# Antibody Fv design against a bacterial VapC family toxin

The target is a bacterial type II toxin-antitoxin system VapC family toxin.

Target sequence: MRKVLIDTNMYSAFKRGNKDIVSAFQHIDYIGINIVVLAELYAGFKGSKKENSNRIELESFINSPRVHFINNDMDTADFYAQIFNSLKKKGTPIPTNDIWIAASALQNGLALFTLDKHFQYVDGLILK

Starting Fv, with heavy (HC) and light (LC) chains each numbered sequentially: VH: EVQLVESGGGLVQPGGSLRLSCAASGFTINNYDMHWVRQAPGKGLEWVASISPDGSLTSYADSVKGRFTISADTSKNTAYLQMNSLRAEDTAVYYCARGPNYGGRSWLFEDYFAYWGQGTLVTVSS VL: DIQMTQSPSSLSASVGDRVTITCRASQSIDDDLAWYQQKPGKAPKLLIYSADDLQSGVPSRFSGSRSGTDFTLTISSLQPEDFATYYCQQYKRYPFTFGQGTKVEIK

Folding the sequences together gives this model.
């Protein structure tokens, strides 16, 4: 599996140097990062005196050749609705932002690289 | 009042196992990073392991990786350190520590140790 | 791995003296540095986080500063209760690492 979408916790683990995560990233050719992940990171940065340095680090990460920014669009919204209703029917809700991240992964045919177990409830989602 | 109480230390032979517990009160552990830090007799501090609030991310010092497992049970508000294949160099006081208060889903956890327990002694000796 | 080199390893000073302890990181850690005080037989206590932010309840005679990868803990007027060992810690990247400690003895 050489193409993934990452969530916010995975970015944080990579930047903090978790050795298993850093090693896994060495074998990935395509790392997608969705606008919702950026929103979560920016929200965390604004609560800190390190906002500017954190933004510079994130911009450097996004500008890496293997890293690709992925925005949401109308198709993302349709995937969101499918996931939302599937999870509601199962009685296994997940946080709203995580539904957007899962929708982006499904829309773009990417495996989701995450440690959050609640993504296992999303039908059709491949987890790395 | 934030309080961390470690237990489960004791004397064990090389190759043995122990499980340390860190009972938390005054907060719920599912909102904070939890850590284990150890100090060999007469020596400095060494970080051992960390676990994220939801338990999804764990990290270990190289000296313990593959032998120690950090975990948390939110129903008991308790963090654990399972120590297997113990060696003489694992002899230390083991401290449980909590990260700072982030309030909800902060995505940049700062891993300084805001609160500490009083420690539990593990002695690995023949 | 990021190594933290702390100096001096020990010092003796009189009550009222200004005491300075330094810690050097082997690579950039931004402001992700904490200082701890540990008294004999006790757990460490957080003094400073983010290089220069004073933890709640810590006396104002303690302060921290940064110049590049060099970090300083200052006690402006040493008190008898400041007899302790002091540790710096980086938390920029795993593995989190400590300096070897500075033992402060009061004359």
């Amino acid at each position: 599996m050489r193409k993934v979408l990452i969530d916010t916790n995975m970015y944080s683990a990579f930047k903090r140097g978790n050795k298993d995560i850093v090693s896994a990233f060495q074998h990935i050719d395509y790392i997608g990062i969705n606008i919702v992940v950026l929103a979560e990171l920016y929200a965390g940065f604004k609560g800190s005196k390190k906002e500017n340095s954190n933004r510079i680090e994130l911009e450097s990460f996004i500008n890496s050749p293997r890293v690709h920014f992925i925005n949401n669009d109308m198709d993302t919204a349709d995937f969101y609705a499918q996931i939302f209703n599937s999870l509601k029917k199962k009685g296994t809700p997940i946080p709203t932002n995580d539904i957007w991240i899962a929708a982006s992964a499904l829309q773009n045919g990417l495996a989701l690289f995450t440690l959050d177990k609640h993504f296992q409830y999303v039908d059709g989602l491949i987890l790395k | 009042e934030v309080q961390l109480v470690e237990s489960g230390g004791g004397l064990v032979q090389p190759g043995g196992s122990l499980r340390l517990s860190c009972a938390a009160s005054g907060f719920t552990i599912n909102n904070y990073d939890m850590h284990w830090v150890r100090q060999a007799p007469g020596k400095g501090l060494e970080w051992v392991a960390s676990i994220s609030p939801d338990g999804s991310l764990t990290s270990y010092a190289d000296s313990v990786k593959g032998r120690f497992t950090i975990s948390a049970d939110t129903s008991k508000n308790t963090a654990y350190l399972q120590m297997n294949s113990l060696r003489a160099e694992d002899t230390a006081v083991y401290y449980c520590a909590r990260g700072p208060n982030y309030g909800g889903r902060s995505w940049l956890f700062e891993d300084y140790f805001a609160y500490w327990g009083q420690g539990t002694l593990v002695t690995v000796s023949s | 791995d990021i190594q933290m080199t702390q100096s001096p390893s020990s010092l003796s000073a009189s009550v009222g003296d200004r005491v300075t302890i330094t810690c050097r990181a082997s690579q950039s850690i931004d402001d992700d540095l904490a200082w701890y005080q540990q008294k004999p037989g006790k757990a460490p206590k957080l003094l400073i986080y983010s290089a220069d932010d004073l933890q709640s309840g810590v006396p104002s005679r303690f302060s921290g500063s940064r110049s590049g990868t060099d970090f300083t803990l200052t006690i402006s007027s040493l008190q008898p209760e400041d007899f302790a060992t002091y540790y710096c810690q980086q938390y920029k990247r795993y593995p989190f690492t400590f300096g070897q400690g500075t033992k402060v003895e009061i004359k």

All structures and binding outcomes are computed, and none is measured.

## HC L57G

Predicted binding worsens with HC L57G. In the starting design, the first incumbent, this CDR-H2 leucine rests against target A13, N18 and L115. The candidate has no reliable docked pose, but glycine presumably leaves this largely nonpolar patch uncovered and makes the loop more flexible.

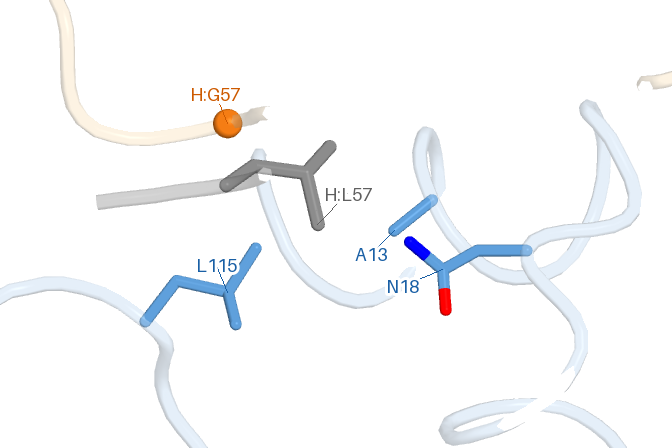
HC L57G near target A13, N18 and L115, with the old residue in gray, the new in orange and the target in blue. In every panel, a dashed line is a polar contact in that particular model; some don't hold up in repeat predictions, and the text doesn't count them.

## HC S59K

The HC S59K variant is scored as strongly detrimental to predicted binding. S59, also in CDR-H2, hydrogen-bonds to target N18, whereas the lysine candidate cannot be placed with confidence. A long, charged side chain probably cannot reproduce serine's short-range bond.

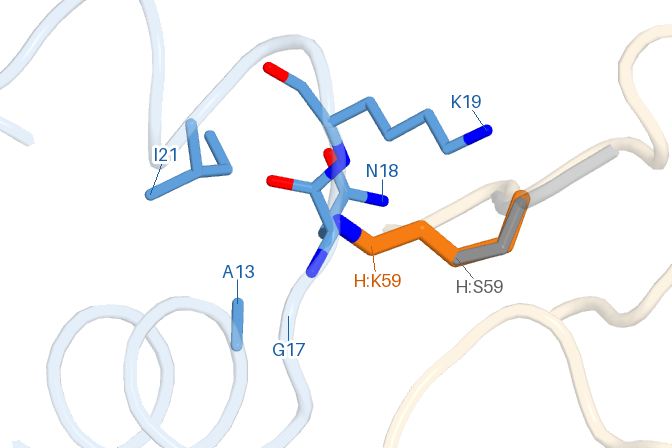
HC S59K laid onto the earlier design's pose, near target G17, N18 and K19.

## LC P95L

The LC P95L variant shows much poorer predicted binding. This CDR-L3 proline only grazes target K19, and the candidate's pose is uncertain, so direct contacts explain little. Proline restricts the backbone and may position neighboring LC Y94, which lies against target R16, G17 and N18.

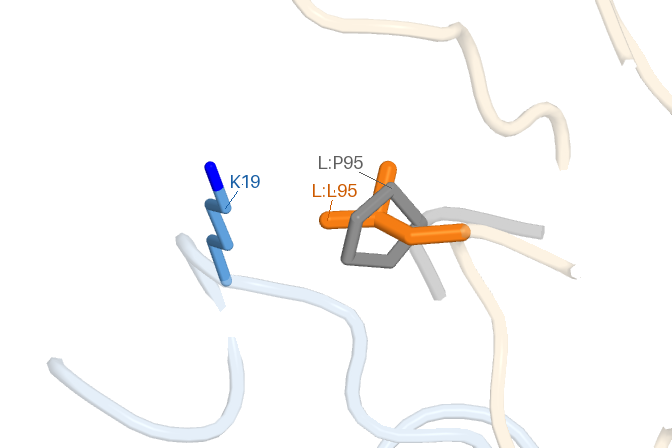
LC P95L beside target K19.

## LC P95W

If LC P95W is made, the Fv is expected to bind far worse. Tryptophan offers much more surface than the proline that brushes target K19, yet no dependable pose emerges. Together with the leucine result, this suggests that loop shape matters more here than added hydrophobic area.

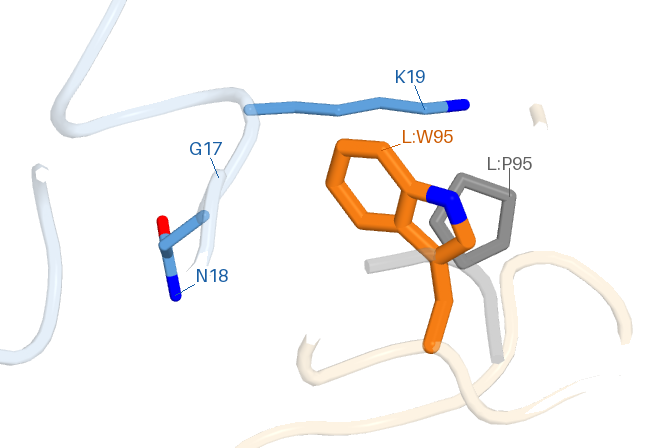
LC P95W near target G17, N18 and K19.

## HC L57W

With HC L57W, the modelled hold on the target loosens sharply. Leucine's fit against target A13, N18 and L115 gives way to an unresolved binding mode. Since glycine also loses ground, the site appears to need a side chain of intermediate size, and the rigid indole may crowd it.

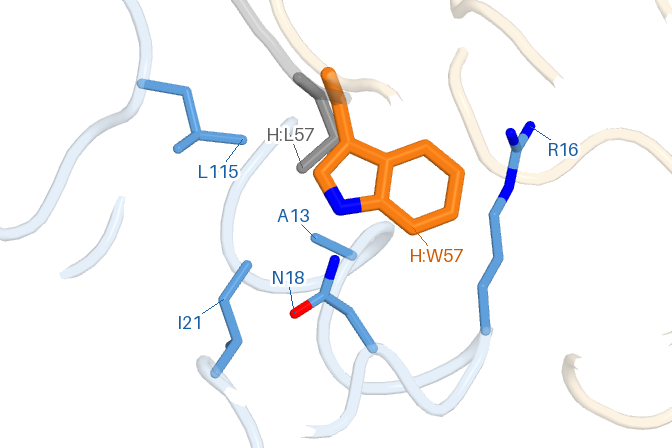
HC L57W among target A13, R16, N18, I21 and L115.

## LC D32W

Set against the incumbent, LC D32W is inferior in predicted binding. D32 in CDR-L1 forms a salt bridge with target K50. The tryptophan candidate does not dock convincingly, plausibly because a neutral ring cannot replace that charge pairing.

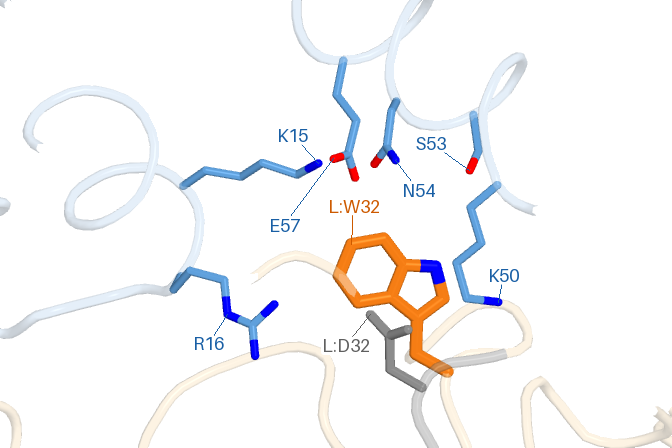
LC D32W near target R16, K50, S53, N54 and E57.

## HC W107Q

Computed binding declines with HC W107Q. The CDR-H3 tryptophan lies against target T8, N9 and E40, whereas glutamine makes only marginal contact with T8. Elsewhere, HC L108 gains a backbone hydrogen bond to target R16, HC E110 bonds to target S48, and LC S50 packs against target K49. These gains apparently do not make up for the broad ring surface lost.

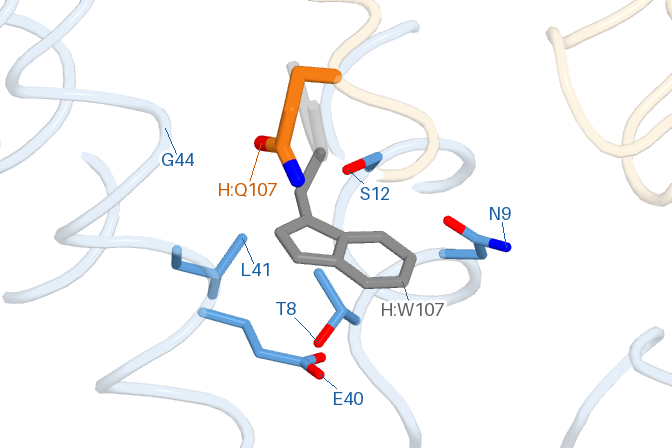
HC W107Q near target T8, N9, S12 and E40.

## HC L57R

HC L57R is judged highly detrimental to modelled binding. Arginine replaces the leucine covering target A13, N18 and L115, and no trustworthy pose results. Length and charge both seem ill suited to this patch, where leucine outperforms smaller, bulkier and charged alternatives.

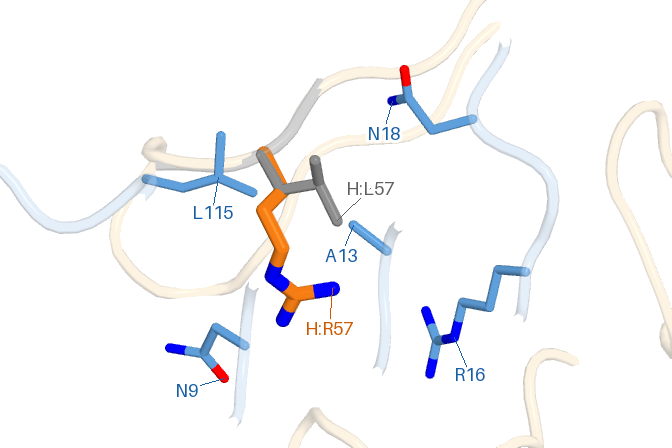
HC L57R near target N9, A13, R16, N18 and L115.

## LC R93E

The LC R93E variant shows far weaker computed binding. R93 in CDR-L3 packs against target R16 despite their like charges. Glutamate might seem the natural partner, but its candidate lacks a credible pose. Arginine's long chain and flat guanidinium group may matter more here than charge complementarity.

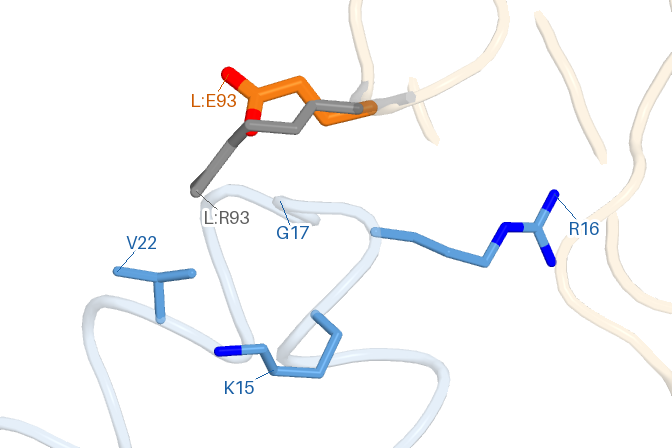
LC R93E near target K15, R16, G17 and V22.

## HC S59E

With HC S59E in place, the Fv is predicted to bind worse. The serine hydrogen-bonds to target N18, while the glutamate's contacts cannot be assigned reliably. The penalty is smaller than with lysine, but losses with both charges suggest a need for a compact, neutral polar group.

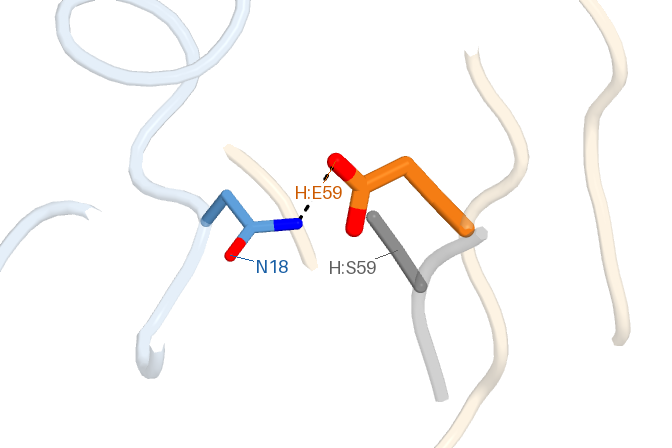
HC S59E beside target N18.

## LC D32E

The predicted grip on the target loosens with LC D32E. The charge is retained, yet the salt bridge to target K50 dwindles to a glancing contact. LC D31 pairs with K50 instead, and HC S56 and E110 gain hydrogen bonds to target N9 and S48, respectively. LC S50 loses its backbone bond to target K49. One extra methylene seems enough to disturb the local geometry.

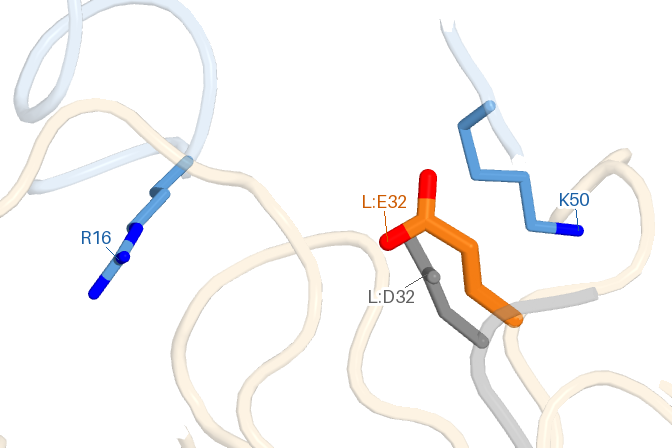
LC D32E near target R16 and K50.

## LC R93I

Compared with the incumbent, LC R93I has inferior modelled binding. Arginine's packing against target R16 is exchanged for an uncertain pose. The loss is milder than with glutamate, but neither an acid nor a branched hydrocarbon appears to reproduce arginine's reach and shape.

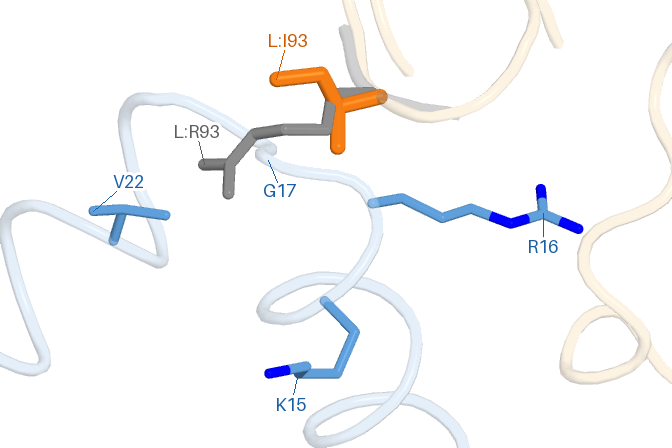
LC R93I near target K15, R16, G17 and V22.

## LC D32F

Predicted binding worsens greatly with LC D32F. Phenylalanine removes the carboxylate that pairs with target K50, and the complex is not modelled with confidence. All three replacements point to a need for aspartate's charge at aspartate's length. The contacts do not explain why phenylalanine fares worse than tryptophan.

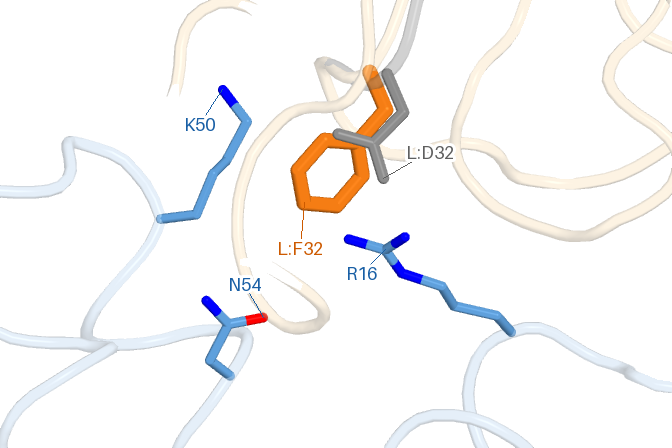
LC D32F near target R16, K50 and N54.

## LC D53Y

The LC D53Y variant is rated detrimental to computed binding. D53 in CDR-L2 forms a salt bridge with target K49, as does adjacent LC D52. No firm pose is obtained with tyrosine, and the result suggests that the second acid is not redundant.

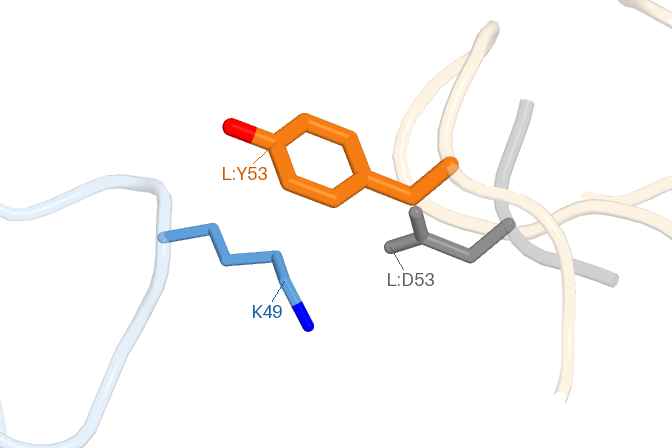
LC D53Y beside target K49.

## LC D31Y

The LC D31Y variant shows better predicted binding. D31 in CDR-L1 makes only slight contact with target K49, whereas tyrosine packs against both K49 and K50. LC D30 also gains a hydrogen bond to target S53. The ring probably covers the lysines' hydrocarbon stems, and unlike the changes at LC 32 and 53, it replaces no existing salt bridge. This candidate becomes the incumbent.

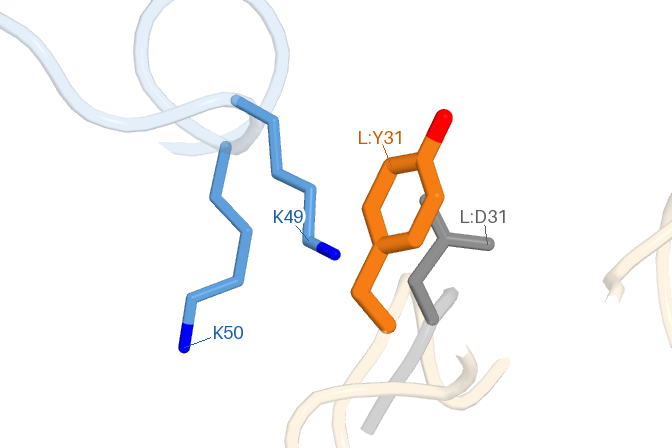
LC D31Y beside target K49 and K50.

## HC F109Y

If HC F109Y is added, the Fv is expected to bind better than the incumbent. The CDR-H3 phenylalanine scarcely reaches target R16, while tyrosine packs against target S12, K15 and R16. The hydroxyl may suit these polar surroundings and help seat the ring, although no hydrogen bond from it is identified. The change is carried forward with LC D31Y.

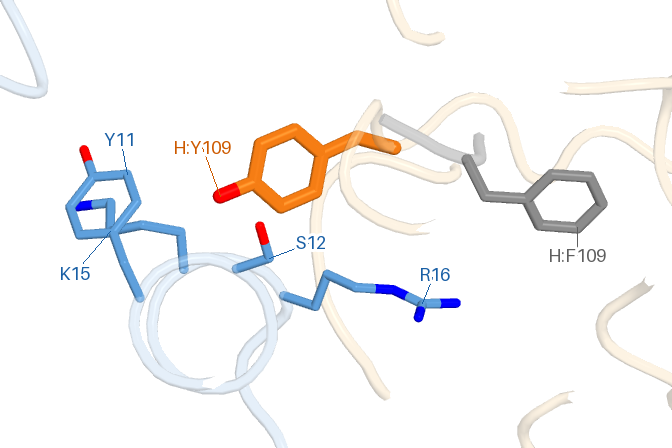
HC F109Y near target S12, K15 and R16, with the old binder laid onto the new pose.

## HC D111T

With HC D111T, the computed hold on the target loosens greatly. The CDR-H3 aspartate forms a salt bridge with target R16, which threonine hardly contacts. HC Y109 also loses its packing on R16, and LC Y94 loses a hydrogen bond to R16 and its packing on target N18. The aspartate likely holds the arginine where both chains can engage it. The change is not kept.

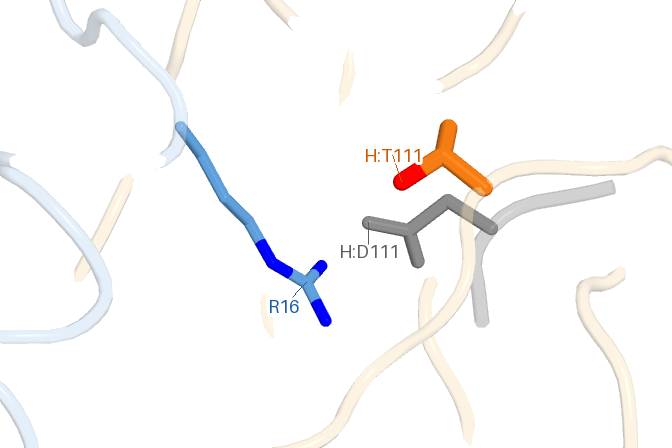
HC D111T beside target R16.

## Final design

The best design combines LC D31Y and HC F109Y. Its predicted binding is far better than that of the starting design, and its interface is modelled with moderate confidence.

Final sequence: VH: EVQLVESGGGLVQPGGSLRLSCAASGFTINNYDMHWVRQAPGKGLEWVASISPDGSLTSYADSVKGRFTISADTSKNTAYLQMNSLRAEDTAVYYCARGPNYGGRSWLYEDYFAYWGQGTLVTVSS VL: DIQMTQSPSSLSASVGDRVTITCRASQSIDYDLAWYQQKPGKAPKLLIYSADDLQSGVPSRFSGSRSGTDFTLTISSLQPEDFATYYCQQYKRYPFTFGQGTKVEIK

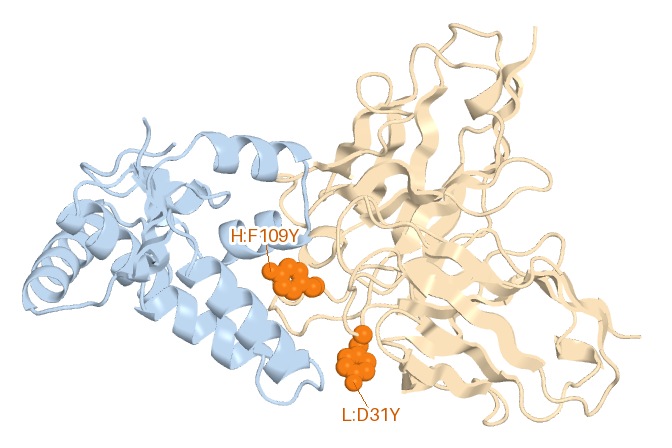
The final complex, with the target in pale blue, the Fv in pale orange and the side chains of LC Y31 and HC Y109 as orange spheres.

## What the target wants from a binder

Around target R16, the predictions favor an acid flanked by packing side chains. HC D111 supplies a salt bridge, joined in the final model by the untested HC D33, while HC Y109, LC R93 and LC Y94 pack against the arginine. LC 95 is best left as proline, probably to preserve the loop.

At target K49 and K50, the predictions favor keeping the salt-bridging aspartates LC D32 and D53, with tyrosine at LC 31 for added packing. Target N18 and L115 suit a medium-sized aliphatic residue at HC 57, and N18 suits a small hydrogen-bonding residue at HC 59. The surface around target T8 and E40 prefers tryptophan to glutamine at HC 107. Further modelled salt bridges to target K19, D20 and E57 are untested.

The predictions disfavor removing or lengthening an aspartate already in a salt bridge, placing long or bulky side chains at HC 57 or 59, and reversing LC R93 on charge grounds alone. They favor tyrosine at LC 31 and HC 109, where the original side chains make only marginal contact, but marginal contact alone does not make a position safe to change, as LC P95 shows.